Student: Which surface of the target, a YCII-related domain-containing protein, does this nanobody cover?
Target sequence: MSTSAPQTPTKLIVLAAFVRDEEGELRPAFEPQECQSEIQAKHRAMLMASGGAYAGVLSWWREADLINGEFGEPVEIYRWGEVPEME
Starting binder: EVQLVESGGGVVQPGGSLRLSCAASGFTAGTFAIYWYRQAAGIERELIASIRSSDSRKYVDSVKGRFTISRDNSENTMYLQMNSLRAEDTGLYYCATAEVVHLHPVRVWGQGTLVTVSS

Co-folded model of the target and the binder:
């Protein structure tokens, strides 16, 4: 039986989209979603941006260490249109 | 407001089975990957299984073939089916996720459920 498994940071890959509400405020179109890969995230983001339904689209990833509650700096995958400031 | 609550732990003989549950509230569980960790006495928490929003599942070698992670999005709940339990599986079992709030990731842990495998 195996005695250990590698403890590696998980990669948190996120896709978000934004719309303007009836008062003109920029709001999330849906709860941000995790993607399987950077390639999937970029492809979905580009389709969303070209589709005309959203005011802005943003995708990024971060290293995630859930044991210690630590997250790395965001690495942008794709950005289009109007998006909130990312920290 | 975001919570995970584990249940289903108990005392079981070697070779037995248990099904753990991880109920989510304050967020939609199917949107992000959910993880099971375990912690034996005197040892750091160990990632043992994960299920991604795509239903892609991963397991560490020590539990492959014995444990199965699954998710019921209509119940906002994740499960860990544990079969062929061994004494070394004894420990506290936690579920966890990384939810994103205002583009910031937030770690969410449950309080844990105890599994004791004893002869």

Tutor: It covers hydrophobic strand residues, a neighbouring helix and glutamate-bearing loops. Every structure and outcome here comes from computation, not from measurement. Numbering runs sequentially along each chain, without an antibody scheme, and all substitutions are in the binder.

Student: What does threonine 28 to aspartate do?

Tutor: Thr28, in CDR1, hydrogen-bonds to target Glu31. The variant comes out behind the start in the prediction. It cannot be placed reliably, perhaps because the two carboxylates repel.

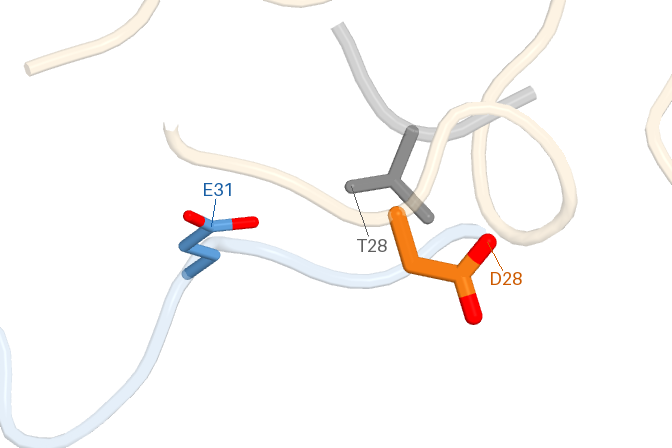
Threonine 28 to aspartate beside target Glu31, with the old side chain gray, the new one orange and target residues blue. In every panel, a dashed line is a polar contact in that particular model; the discussion ignores those that don't recur across predictions.

Student: And tyrosine 35 to proline?

Tutor: Tyr35 rests against target Thr10 and Leu66. Proline is predicted to diminish binding. No dependable binding geometry emerges; losing the aromatic ring and constraining the backbone could both contribute.

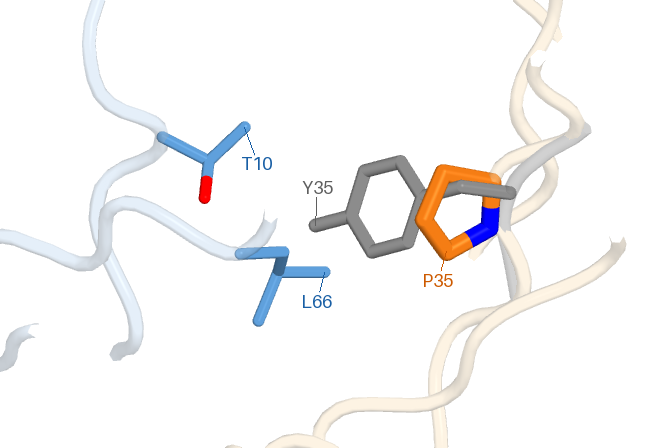
Tyrosine 35 to proline, overlaid on the earlier pose, with target Thr10 and Leu66.

Student: What about serine 53 to threonine?

Tutor: Ser53, in CDR2, only grazes target Glu34. This variant comes out ahead in the prediction and becomes the best design so far. Thr53 hydrogen-bonds to target Gln36, while binder Phe32 gains contact with target Val14 and Gln33. The added methyl may help orient the hydroxyl.

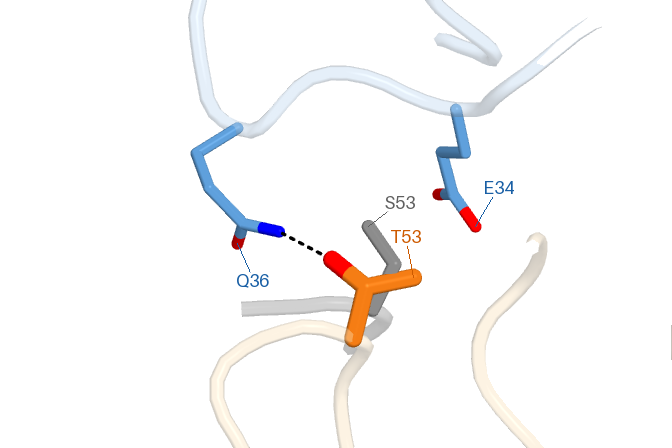
Serine 53 to threonine, with target Glu34 and Gln36.

Student: Building on that, alanine 96 to tryptophan?

Tutor: Ala96, at the base of CDR3, brushes target Leu66. The substitution is predicted to be severely damaging. The binder's placement becomes uncertain, suggesting there is no room for the large indole ring.

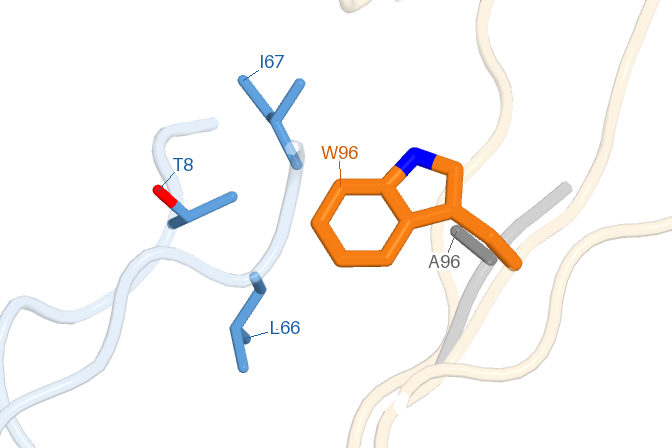
Alanine 96 to tryptophan, with target Thr8, Leu66 and Ile67.

Student: How does arginine 107 to leucine fare?

Tutor: Arg107, in CDR3, lies against target Leu66 and Gly69 and hydrogen-bonds to the backbone of Ile67. Leucine is predicted to boost binding and is carried forward. It keeps the packing without that bond, and binder Tyr37 gains packing and a backbone hydrogen bond with target Leu66. An uncharged side chain probably suits this hydrophobic patch better.

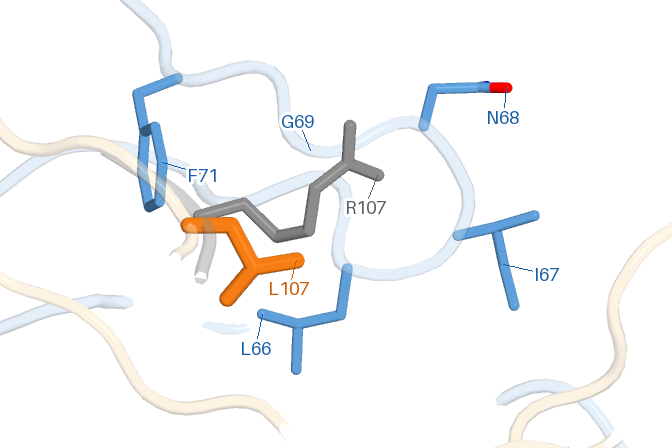
Arginine 107 to leucine, with target Leu66, Ile67, Gly69 and Phe71.

Student: And phenylalanine 27 to tyrosine?

Tutor: Phe27, in CDR1, scarcely reaches target Glu31. The substitution is predicted to be tolerated, with no advantage, so phenylalanine stays. Tyr27 makes no lasting target contact, which may be why its hydroxyl adds nothing.

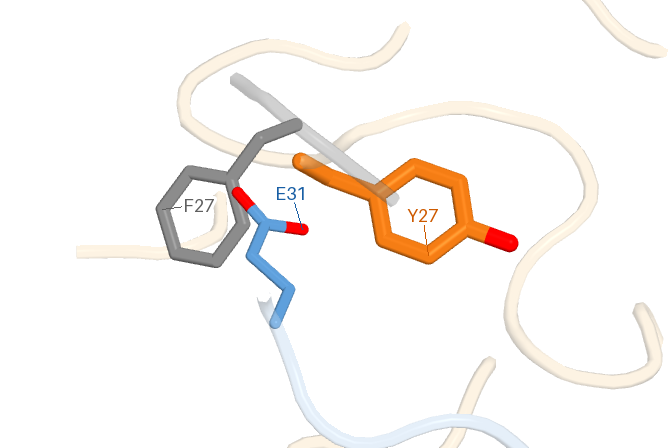
Phenylalanine 27 to tyrosine, with target Glu31.

Student: What happens with tyrosine 35 to phenylalanine?

Tutor: In the best design so far, Tyr35 leans on target Leu66. The variant falls behind in the prediction. The ring still meets Leu66, but binder Thr53 loses its bond to target Gln36, and binder Ala98 its contact with target Leu12. The hydroxyl may help position the binder indirectly.

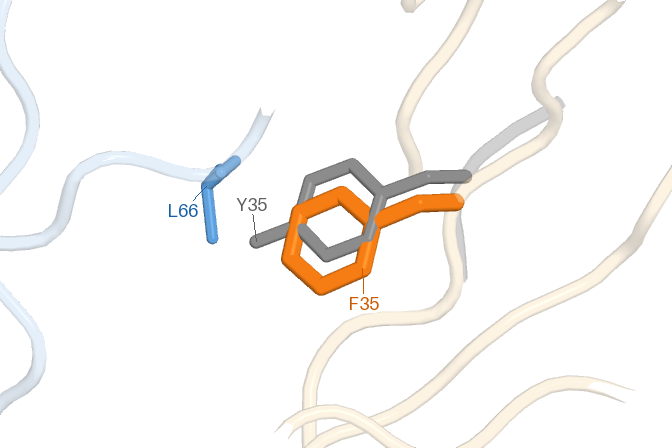
Tyrosine 35 to phenylalanine, with target Leu66.

Student: And leucine 107 to threonine?

Tutor: Leu107 sits against target Leu66 and Gly69. Threonine is predicted to be advantageous, making this the best design so far. It touches Leu66 and hydrogen-bonds to its backbone, while binder Tyr37 shifts from target Leu66 to Ile67. A short side chain offering both a methyl and a hydroxyl seems to suit this helix.

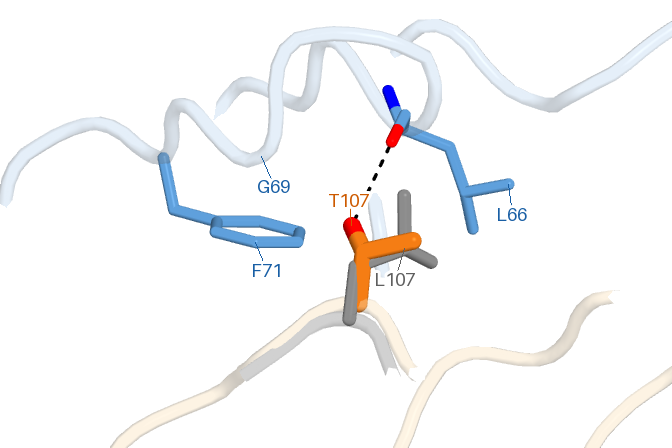
Leucine 107 to threonine, with target Leu66, Gly69 and Phe71.

Student: What about threonine 97 to valine?

Tutor: Thr97, in CDR3, has only glancing contact with target Leu66. The prediction puts this variant far behind. Valine touches Leu66 just as lightly, and other contacts are both gained and lost, so they do not explain the size of the drop.

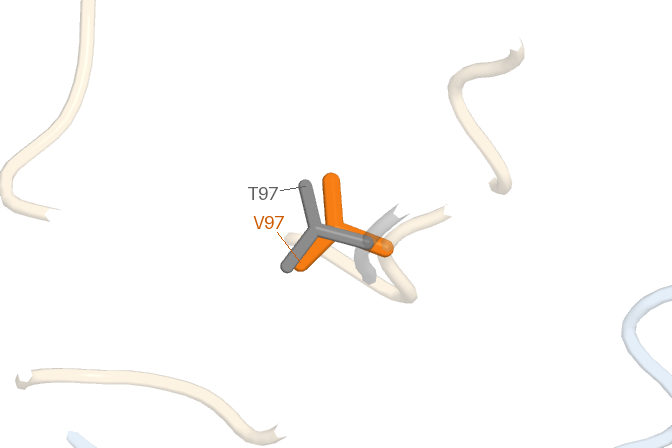
Threonine 97 to valine, with no target residue near enough to draw.

Student: And leucine 103 to isoleucine?

Tutor: Leu103, in CDR3, nestles against target Pro84 and Met86 and makes a backbone hydrogen bond with Arg62. Isoleucine is predicted to diminish binding sharply. The bond and the Met86 contact survive, but Pro84 is lost, and binder Pro105 leaves target Trp60. Branching nearer the backbone may fit this surface poorly.

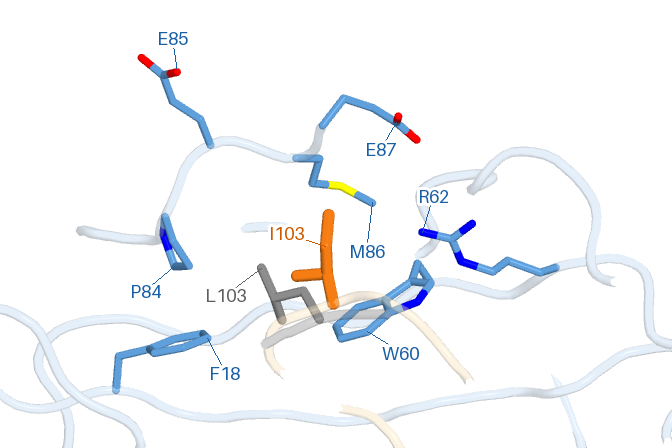
Leucine 103 to isoleucine, with target Trp60, Arg62, Pro84 and Met86.

Student: What does glycine 30 to histidine do?

Tutor: Gly30, in CDR1, has no persistent contact with the target. The variant comes out level in the prediction, and glycine is retained. Histidine finds no steady partner either, so the position probably lies outside the interface.

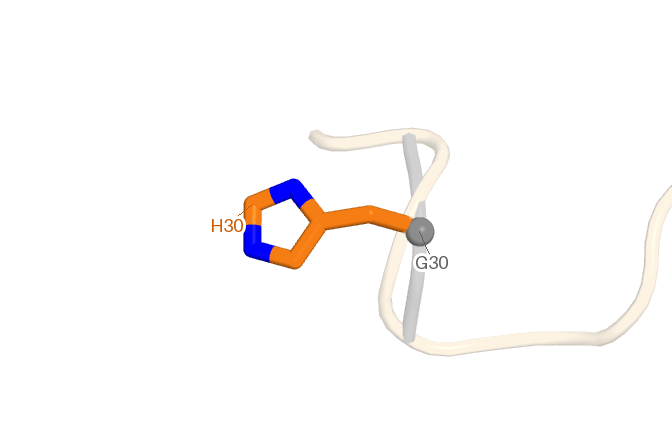
Glycine 30 to histidine, with no target residue near enough to draw.

Student: How about tyrosine 35 to glutamate?

Tutor: Tyr35 now contacts target Thr8 and Leu66. Glutamate is predicted to be highly damaging. It holds no stable contact, the binder shifts, and binder Thr28 loses its bonds to target Glu31. A carboxylate is probably a poor replacement for a ring beside leucine.

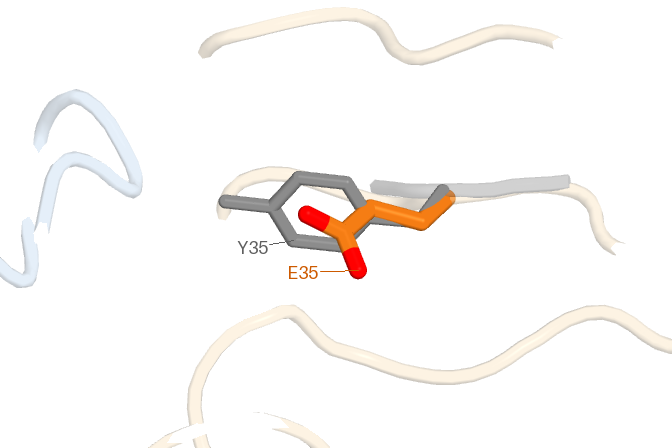
Tyrosine 35 to glutamate, with the old binder overlaid on the new pose and no target residue near enough to draw.

Student: And serine 50 to proline?

Tutor: Ser50, in CDR2, lightly touches target Pro6. This variant comes out far behind in the prediction. Pro50 has no regular target contact, and binder Leu47 loses its contact with Pro6. Proline may distort the backbone that supports CDR2.

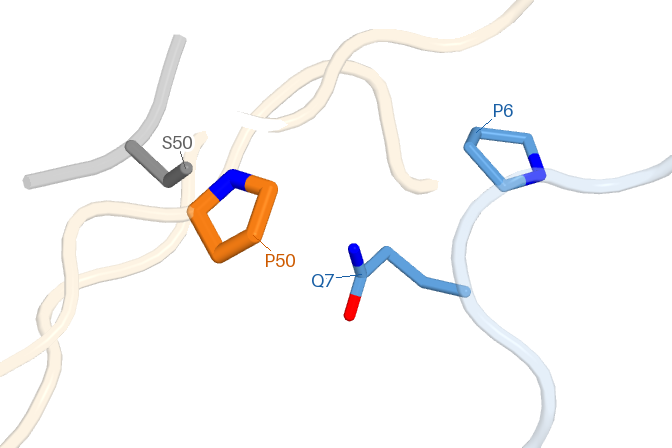
Serine 50 to proline, with target Pro6 and Gln7.

Student: What about threonine 31 to leucine?

Tutor: Thr31, in CDR1, rests on target Gln33 and pairs backbone to backbone with Glu34. The substitution is predicted to diminish binding. Leucine keeps both interactions and reaches target Glu31, but binder Phe32 loses target Val14, and binder His104 loses target Glu87. The extra bulk may unsettle packing elsewhere.

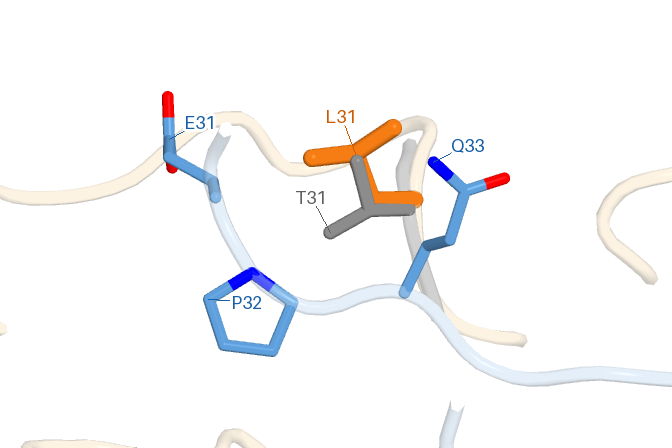
Threonine 31 to leucine, with target Glu31, Pro32 and Gln33.

Student: How does phenylalanine 32 to lysine fare?

Tutor: Phe32, in CDR1, sits among target Leu12, Val14, Pro32, Gln33 and Glu34. Lysine is predicted to be very damaging. It merely skims Glu34, and binder Thr28 lets go of target Glu31. Despite the nearby acids, this site appears to need a broad hydrophobic group.

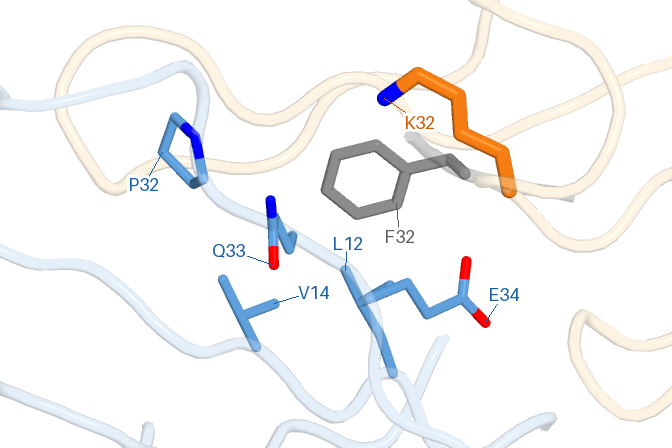
Phenylalanine 32 to lysine, with target Leu12, Val14, Pro32, Gln33 and Glu34.

Student: And threonine 107 to lysine?

Tutor: Thr107 touches target Leu66 and bonds to its backbone. In the prediction, lysine lands far behind the best design so far. It contacts target Leu66 and Gly69 and bonds to the Ile67 backbone, as arginine does, while binder Lys58 and Lys64 lose contact with target Ser4. The pattern suggests that long, positive side chains suit this position poorly.

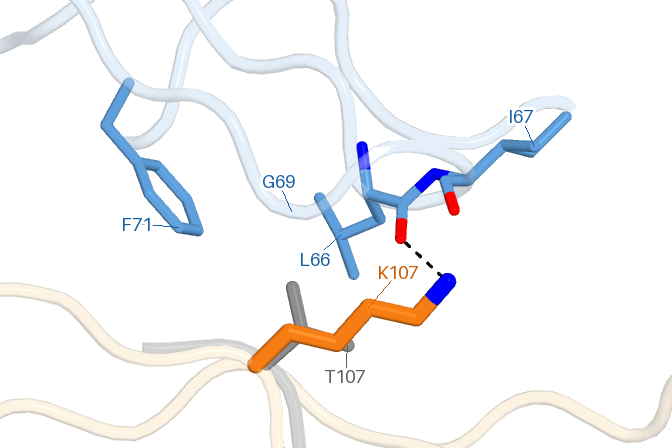
Threonine 107 to lysine, with target Leu66, Ile67, Gly69 and Phe71.

Student: Which design is best overall?

Tutor: The one combining serine 53 to threonine with arginine 107 to threonine. It comes out far ahead of the start in the prediction, with moderate confidence in the modelled interface.
Its sequence: EVQLVESGGGVVQPGGSLRLSCAASGFTAGTFAIYWYRQAAGIERELIASIRTSDSRKYVDSVKGRFTISRDNSENTMYLQMNSLRAEDTGLYYCATAEVVHLHPVTVWGQGTLVTVSS

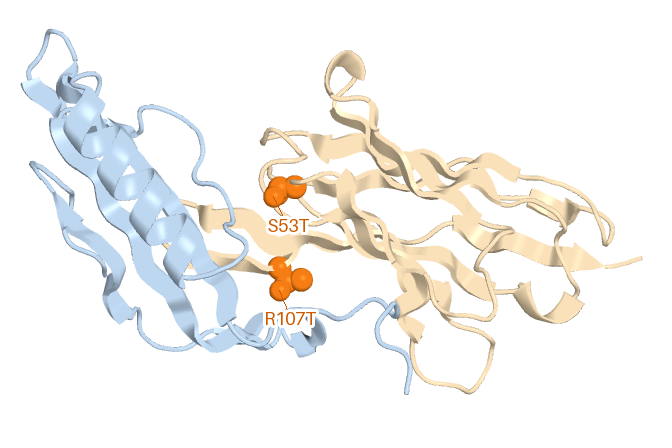
The final complex, with the target pale blue, the binder pale orange and side chains that differ from the start as orange spheres.

Student: So what does this target want from a binder?

Tutor: In CDR1, the predictions favor the hydrophobic ring of Phe32 over target Leu12 and Val14, and tyrosine at 35, hydroxyl included, beside target Leu66. They also favor threonines at 28 and 31, which hydrogen-bond along the target loop from Glu31 to Glu34. In CDR2, threonine is preferred to serine at 53, although its bond to target Gln36 is not evident in the final model.

In CDR3, they favor leucine at 103 against target Pro84 and Met86, and a small, neutral hydrogen-bonding residue at 107 against the helix. Binder Val100 and Pro105 cover the hydrophobic surface around target Trp60, though no variant tests them.

The predictions disfavor negative charge at binder positions 28 and 35, positive charge at 32 and 107, proline at 35 and 50, and added bulk at 31 and 96. Even valine at 97 and isoleucine at 103 carry large predicted costs, so a similar size is no guarantee that a substitution will be tolerated.